Fitting an antibody to a helical face of a DinB-like protein

How does a binder grip a surface where greasy side chains lie among charges of both signs? Covering nonpolar groups releases ordered water, but covering a charge is costly unless it finds a partner. The largely helical site on this DinB-like domain-containing protein from Ferroacidibacillus organovorans poses both problems. Every structure and binding outcome here is a computational prediction, not a measurement.

The target sequence is MFVTDKTMNLFLRISEYRVVGNYLPKVRRCLDSLNTQQLWEHETHEANSVGGILLHICEQFDRHTARYNQVGTVTAAGIEDYFPDMGLSPEELVAKIEETFTAWQRAIHELLSDESRVVDLFSIYHLIEHTSYHLGQIVDRVQRKTGESFQFVQKDLNERSLRAIVEDETVE

The starting antibody Fv is VH: EVQLVESGGGLIQPGGSLRLSCAASGLTIGRYRMSWVRQAPGKGLEWVSVIKKSGKTEYADSVKGRFTISRDNSKNTLYLQMNSLRAEDTAVYYCARTYNGKYSWGQGTLVTVSS VL: DIQMTQSPSSLSASVGDRVTITCQASQDVIFLVNWYQQKPGKAPKLLIYDAVILDTGVPSRFSGSGSGTDFTFTISSLQPEDIATYYCQQLIETPRTFGQGTRLEIK

A model of the two together, with the target as the first chain:
């Protein structure tokens, strides 16, 4: 029974590319453009800060990583309201996000190596969609705060990257 | 238990031809991306050629038109046919299998191109 | 072709030191970078793949980091058996080019 295993492996690798190969570089570029005050300011009383949104994303990834490793107690409570203000510099927050995404990347490779794995397709798909949604918020806000216009190039790099990943995947 | 063993290296004059072989055991070479990588004495690693699972091939510009990668699945053996050899082709030639982005290497065979 | 530029080209350090080697790609290679150790007369040995993933059996003192164009390989506490030449390699496109190598020696 291997048809779903091949498709799931491809989905995991595409997800890895989206997070580490696509989202992370965009986050780095955004944070390179901000100072600490801009990172934690709230545009309105009820709006979350850029830093708060990024830590919210980190919490989501940490919960997925803990779930896959089955380590410690992982609480689901309050995640939709968890947008902390921490005062980290942009450089410190980049380092935290890199550590978070790298830990998740390692967990994905552990899932890829375990034929007995149980992978929740909807949970991972939601994580990718949720991150993409918030990244759109962050990019738009950073461009408005700084006056910059990011030119995130979308030529054939995404397809070339996916092809390189697929060409090295095993078959049955 | 996966092993790649290269053979067919030796001393050859410029302009000559040589065929390298890479015998595989513990794996079926037709299921993997297979590559040749070379290293000139005292120099770094240089990617040379690949044959993909589909059978499509690619070459470094330095060897295009002179080298041909192929495989014989019935003998579980990868080949590199080297024609019009030049002094700069002198190197240890490694056979490698790619699996999930990881290269597994043979021990290499030395090719010396000298007058 | 994508050029991979390693720094430094040679390095001398004492046992127990933290050693850092960098590799810069001329184009975005996302995370498709391998690190190899090669001892004299031997084939290269894979240490790290996908920039950050340790190969099976590789000691935990070795690590990799980075994505995009800038990559770092670290030995947290240098051991005598780590004397070797180290190479990075990009895997996003053919030719899958290597860095020029970093020769590591013990003081």
């Amino acid at each position: 029974m291997f048809v779903t295993d091949k498709t799931m492996n491809l989905f995991l690798r595409i997800s890895e590319y989206r997070v580490v190969g696509n989202y992370l570089p965009k986050v780095r570029r955004c944070l390179d453009s901000l100072n600490t005050q801009q990172l934690w300011e709230h545009e309105t009383h009820e709006a979350n800060s850029v830093g708060g949104i990024l830590l919210h994303i980190c919490e989501q990834f940490d919960r997925h990583t803990a779930r896959y490793n089955q380590v410690g107690t992982v609480t689901a409570a309050g995640i939709e309201d968890y947008f902390p203000d921490m005062g980290l510099s942009p450089e410190e927050l980049v380092a935290k996000i890199e550590e978070t995404f790298t830990a998740w990347q390692r967990a994905i490779h552990e899932l890829l190596s375990d034929e007995s794995r149980v992978v929740d397709l909807f949970s991972i798909y939601h994580l990718i969609e949720h991150t993409s949604y918030h990244l759109g918020q962050i990019v738009d806000r950073v461009q408005r705060k700084t006056g910059e216009s990011f030119q995130f190039v979308q030529k054939d790099l995404n397809e070339r990257s996916l092809r390189a990943i697929v060409e090295d995947e095993t078959v049955e | 238990e996966v092993q790649l063993v290269e053979s067919g290296g030796g001393l050859i004059q410029p302009g000559g031809s040589l065929r390298l072989s890479c015998a595989a055991s513990g794996l079926t070479i037709g299921r993997y991306r297979m590559s040749w990588v070379r290293q000139a004495p005292g120099k770094g690693l240089e990617w040379v050629s690949v044959i993909k699972k589909s059978g499509k091939t690619e070459y470094a510009d330095s060897v295009k038109g002179r080298f041909t990668i192929s495989r014989d699945n019935s003998k579980n053996t990868l080949y590199l046919q080297m024609n019009s050899l030049r002094a700069e082709d002198t190197a240890v030639y490694y056979c490698a299998r790619t699996y999930n982005g990881k290269y597994s290497w043979g021990q290499g065979t030395l090719v010396t191109v000298s007058s | 072709d994508i050029q991979m530029t390693q720094s430094p080209s040679s390095l001398s350090a004492s046992v127990g030191d933290r050693v850092t080697i960098t590799c810069q790609a001329s184009q975005d290679v996302i995370f498709l970078v391998n690190w190899y150790q090669q001892k004299p007369g031997k084939a290269p040995k894979l240490l790290i793949y996908d920039a950050v993933i340790l190969d099976t059996g590789v000691p935990s003192r070795f690590s990799g980091s980075g994505s995009g164009t800038d990559f770092t390989f670290t030995i947290s506490s240098l051991q005598p058996e780590d004397i070797a030449t180290y190479y990075c390699q990009q895997l996003i496109e053919t030719p899958r080019t290597f860095g020029q190598g970093t020769r590591l020696e013990i003081k």

H: and L: mark the heavy and light chains, each numbered sequentially, and unprefixed residues belong to the target. Each step mutates the current lead, initially the starting design.

At the outset, L:Phe31 in CDR-L1 rests against Glu16, Tyr17 and Val20, while L:Asp50 in CDR-L2 pairs with Arg13. We begin with L:Phe31Trp. Its predicted binding falls far below the current lead's, and no reliable pose emerges. The larger indole probably does not fit against the helix.

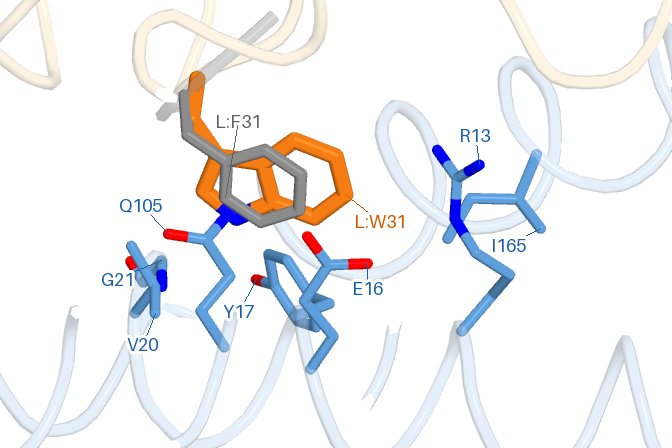
L:Phe31Trp near Glu16, Tyr17 and Val20, with the old side chain gray, the new one orange and target residues blue. Throughout, dashed lines are the polar contacts of just the one model drawn; the discussion ignores those that don't recur across predictions.

In H:Lys52Arg/H:Tyr99Arg/L:Glu93Ser, only the old tyrosine reaches the target, grazing Thr170. Predicted binding is essentially unchanged. H:Arg52 forms a salt bridge with Asp168 and H:Arg99 meets Val171, but exposed contacts like these may barely repay the water they displace.

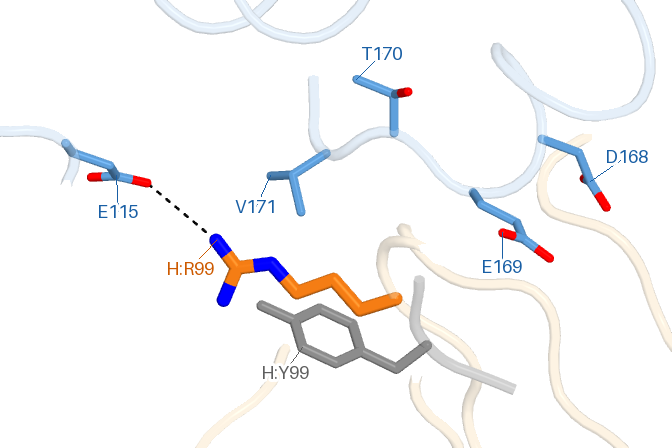
H:Tyr99Arg near Thr170 and Val171.

H:Arg33Lys/L:Phe31Trp/L:Arg96Lys replaces an arginine brushing Asp168, the phenylalanine on the helix and an arginine without a steady partner. The variant loses heavily on predicted affinity. Again the pose is unreliable, and the tryptophan alone could account for that.

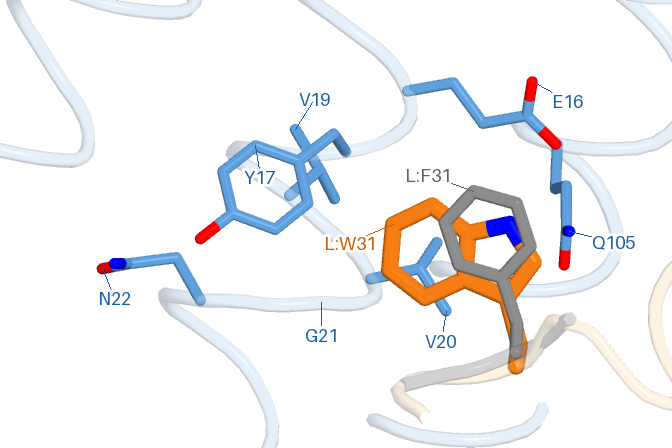
L:Phe31Trp laid onto the earlier pose, near Glu16, Tyr17 and Val20.

L:Ile92His changes a CDR-L3 residue with no lasting target contact. Binding should persist about unchanged. The histidine skims Ile165 and L:Ile30 reaches Leu157, apparently too peripheral a gain to matter.

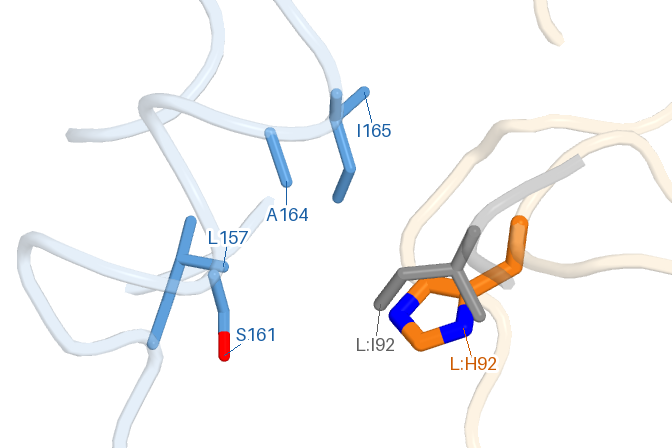
L:Ile92His near Leu157 and Ile165.

H:Arg33Leu/L:Ile30Phe/L:Leu32Val alters the light touch on Asp168, the isoleucine against Tyr17 and Gly21, and the leucine against Ile165. The prediction places it level with the current lead. L:Phe30 now meets Gly21 and Leu157, L:Val32 takes over Tyr17, and L:Ile92 covers Ile165, so the nonpolar contacts seem merely redistributed. H:Leu33 lies against Asp168, which pairs with H:Lys52.

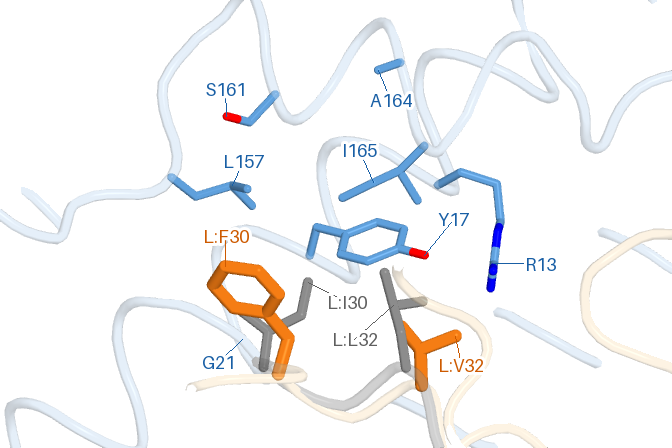
L:Ile30Phe/L:Leu32Val near Tyr17, Gly21, Leu157 and Ile165.

L:Ile53Ser shrinks a CDR-L2 side chain lying against Gln105, Arg106 and His109. Predicted binding improves greatly, and this becomes the current lead. The serine hydrogen-bonds to His109, and the pose shifts: L:Asp50 settles against His109, L:Phe31 reaches Arg13, and L:Ile30 leaves Gly21. Asp168 now pairs with H:Lys52, H:Arg33 and L:Arg96. A small hydroxyl probably suits this polar patch and lets the whole Fv seat better.

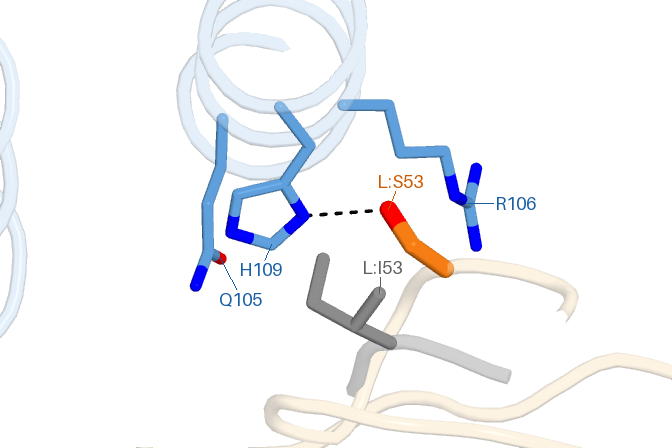
L:Ile53Ser beside Gln105, Arg106 and His109.

In H:Gly30Ser/H:Arg31Lys/H:Lys102Arg, the only existing contact is a faint one between H:Arg31 and Glu172. The variant ties on predicted affinity. None of the new residues engages the target steadily, which likely explains the indifference.

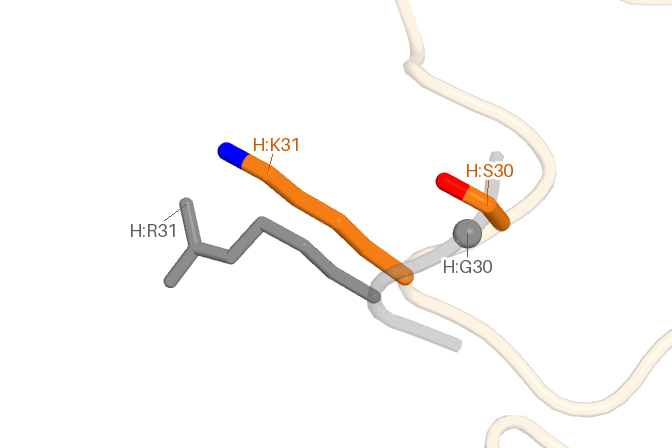
H:Arg31Lys/H:Gly30Ser, with no target residue close enough to draw.

H:Arg33Lys/L:Leu32Tyr/L:Tyr49Ile replaces the arginine holding Asp168 by both side chain and backbone, the leucine now on Tyr17, and a framework tyrosine grazing His109. Binding should weaken sharply. The lysine keeps the salt bridge but not the backbone hydrogen bond, and L:Tyr32 meets Ile165 instead of Tyr17. L:Ser53 loses its bond to His109 and L:Phe31 leaves Arg13, suggesting disturbed seating, though no single mutation can be blamed.

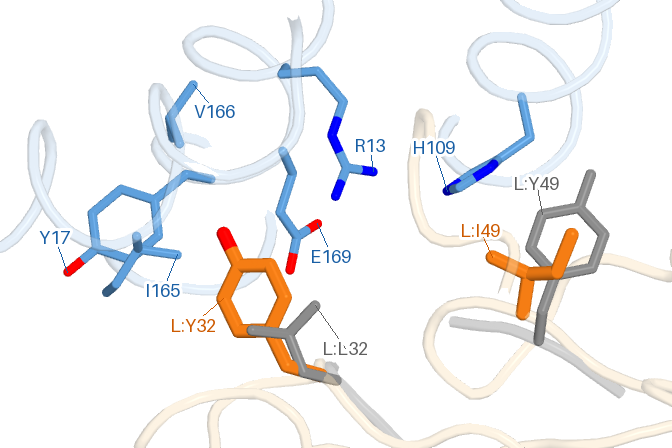
L:Leu32Tyr/L:Tyr49Ile near Tyr17, His109 and Ile165.

L:Ile30Asp/L:Phe31Arg/L:Arg96Asn puts charges in place of the nonpolar pair covering Tyr17, Val20 and Leu157, and removes a partner of Asp168. Predicted binding falls below the current lead's. The Fv adopts a different pose, with L:Asp30 bonding to Asn158, Ser161 and Arg160, L:Arg31 against Lys155, and L:Asn96 free. These polar contacts apparently cannot replace the nonpolar cover.

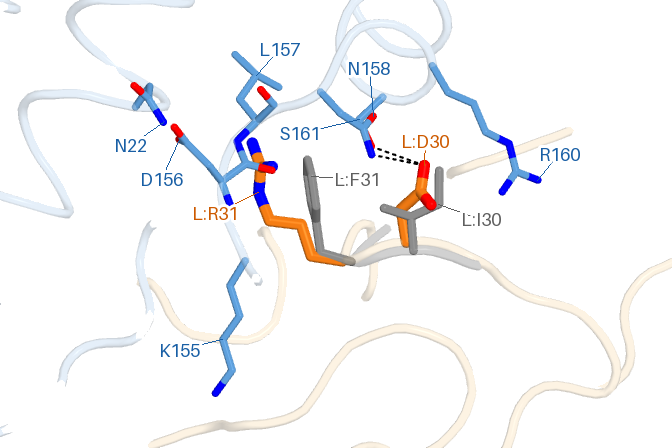
L:Phe31Arg/L:Ile30Asp near Lys155, Asn158, Arg160 and Ser161, with the old binder laid onto the new pose.

L:Ser53Arg exchanges the hydroxyl on His109 for a long cation. Predicted binding is greatly weakened, and the model finds no dependable pose. Arginine probably needs too much room, and nearby Arg106 may repel it.

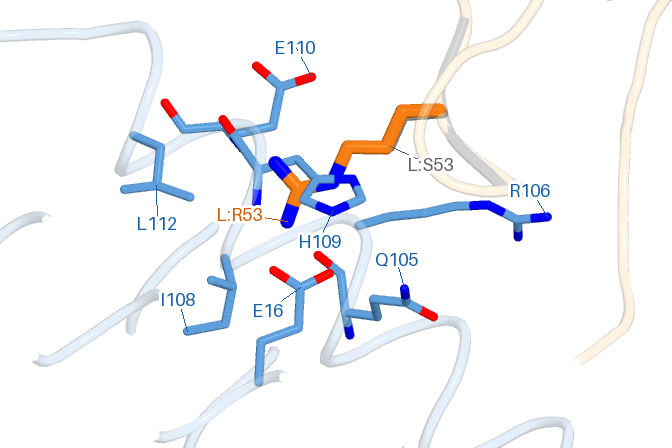
L:Ser53Arg laid onto the earlier pose, near Gln105, Arg106 and His109.

H:Arg33Lys/L:Ile30Met/L:Leu32Phe changes the arginine on Asp168 and both aliphatic residues on Tyr17. The variant loses badly on predicted affinity. L:Met30 keeps Tyr17 but not Leu157, L:Phe32 moves to Ile165, and H:Lys33 again lacks the backbone bond. As before, lysine at H:33 accompanies an aromatic at L:32, so their effects cannot be separated.

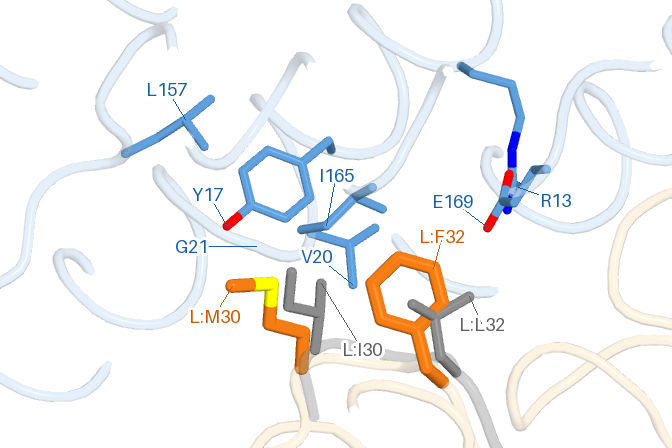
L:Ile30Met/L:Leu32Phe near Tyr17, Leu157 and Ile165.

H:Asn100His/L:Tyr49Ala/L:Arg96Ser alters glancing contacts with Glu169 and His109, along with a salt bridge to Asp168. Binding should weaken. The histidine still only skims Glu169, while the alanine and serine have no steady partners. L:Val52 loses Thr102 and its backbone bond to Arg106, and L:Phe31 loses Arg13. Perhaps the tyrosine braces CDR-L2, although this combination cannot establish that.

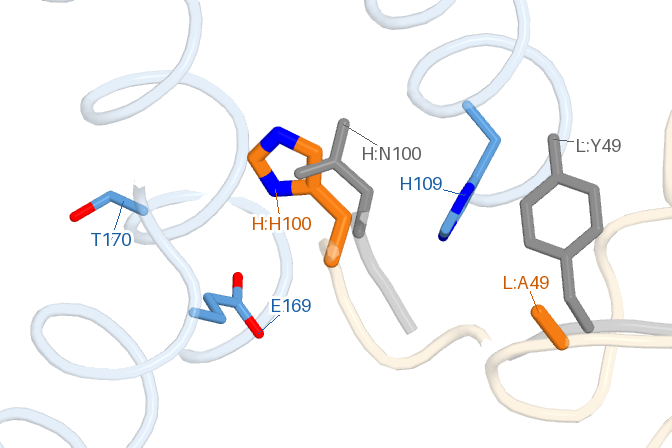
H:Asn100His/L:Tyr49Ala near His109 and Glu169.

H:Arg33Asn/H:Glu58Asp/L:Arg96Tyr replaces both arginines paired with Asp168, plus a glutamate without steady contact. Predicted binding rises above the current lead's, and all three mutations are carried forward. H:Asn33 keeps the hydrogen bond to the Asp168 backbone, L:Tyr96 brushes that residue, and H:Asp58 stays free. H:Lys52, already its salt-bridge partner, now also lies against it. Relieving a crowd of positive charges may help, but no mutation is tested alone.

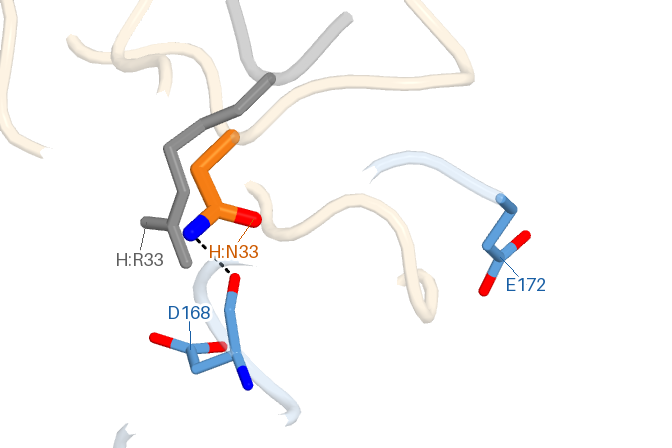
H:Arg33Asn near Asp168 and Glu172.

L:Ile30Asp/L:Ser53Ile/L:Tyr96His changes the isoleucine on Tyr17, Val20 and Leu157, the serine on His109, and the tyrosine beside Asp168. Predicted binding is greatly weakened, with no trustworthy pose. Undoing the serine gain while placing a carboxylate on a nonpolar patch plausibly harms both regions.

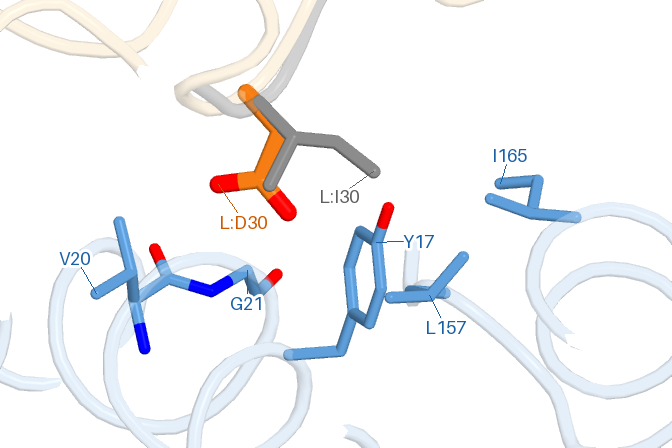
L:Ile30Asp laid onto the earlier pose, near Tyr17, Val20 and Leu157.

L:Ser53Trp substitutes a large ring for the hydroxyl bonded to His109. The variant loses heavily on predicted affinity, and its pose is uncertain. Tryptophan is uncharged yet fares like arginine, which points to bulk as the shared problem.

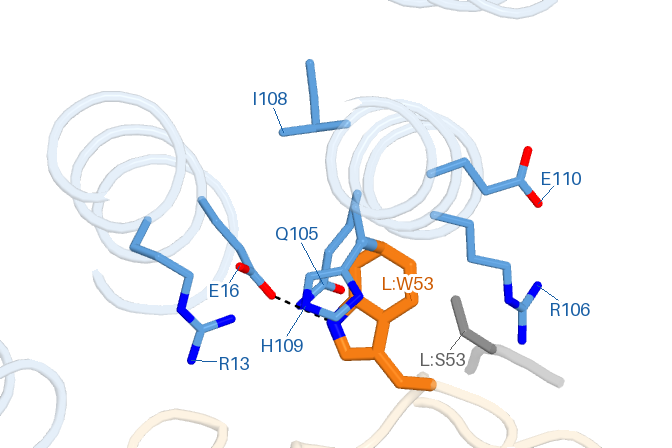
L:Ser53Trp near Gln105, Arg106 and His109.

H:Gly30Ser/H:Arg31Lys/H:Gly101Ser replaces two glycines without steady contacts and an arginine grazing Val171 and Glu172. Binding should stay about the same. The lysine keeps those faint contacts, and H:Ser101 gains a hydrogen bond to Arg13. The contacts do not explain why that bond brings no benefit.

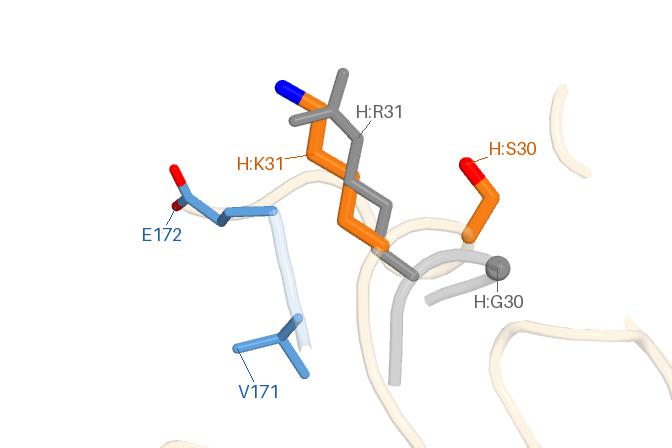
H:Arg31Lys/H:Gly30Ser near Val171 and Glu172.

The best design overall carries H:Arg33Asn/H:Glu58Asp/L:Ile53Ser/L:Arg96Tyr. It is predicted to bind far better than the start, with a confidently modelled interface.

Its sequence is VH: EVQLVESGGGLIQPGGSLRLSCAASGLTIGRYNMSWVRQAPGKGLEWVSVIKKSGKTDYADSVKGRFTISRDNSKNTLYLQMNSLRAEDTAVYYCARTYNGKYSWGQGTLVTVSS VL: DIQMTQSPSSLSASVGDRVTITCQASQDVIFLVNWYQQKPGKAPKLLIYDAVSLDTGVPSRFSGSGSGTDFTFTISSLQPEDIATYYCQQLIETPYTFGQGTRLEIK

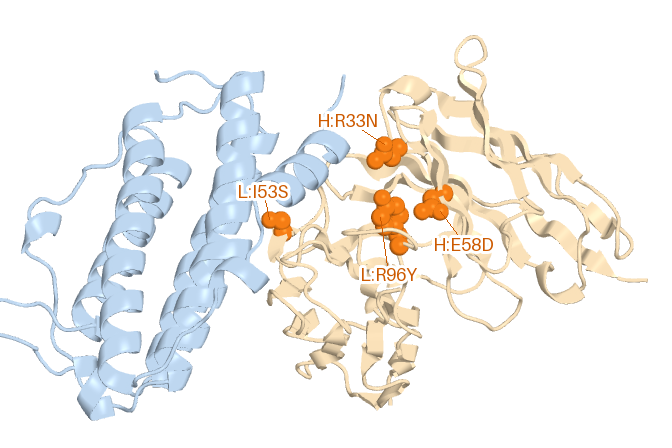
The whole final complex, with the target pale blue, the binder pale orange and side chains that differ from the start as orange spheres.

The predictions favor a nonpolar CDR-L1 over Tyr17, Val20 and Leu157: phenylalanine at L:31, a hydrophobic residue such as isoleucine at L:30, and a modest aliphatic at L:32. Most clearly, they favor a small hydrogen-bonding serine at L:53, facing His109. Around it, the model retains L:Asp50 paired with Arg13, L:Val52 against Thr102, Gln105 and Arg106, and a framework bond from L:Ser67 to Arg28. At Asp168, the preferred arrangement is a salt bridge from H:Lys52 and a neutral backbone hydrogen bond from H:Asn33, with tyrosine at L:96.

The predictions argue against tryptophan at L:31 and bulk at L:53. Less firmly, because these mutations come only in combinations, they discourage charges at L:30 and L:31, aromatics at L:32, lysine at H:33 and loss of L:Tyr49. Extra contacts at the rim are expected to add little.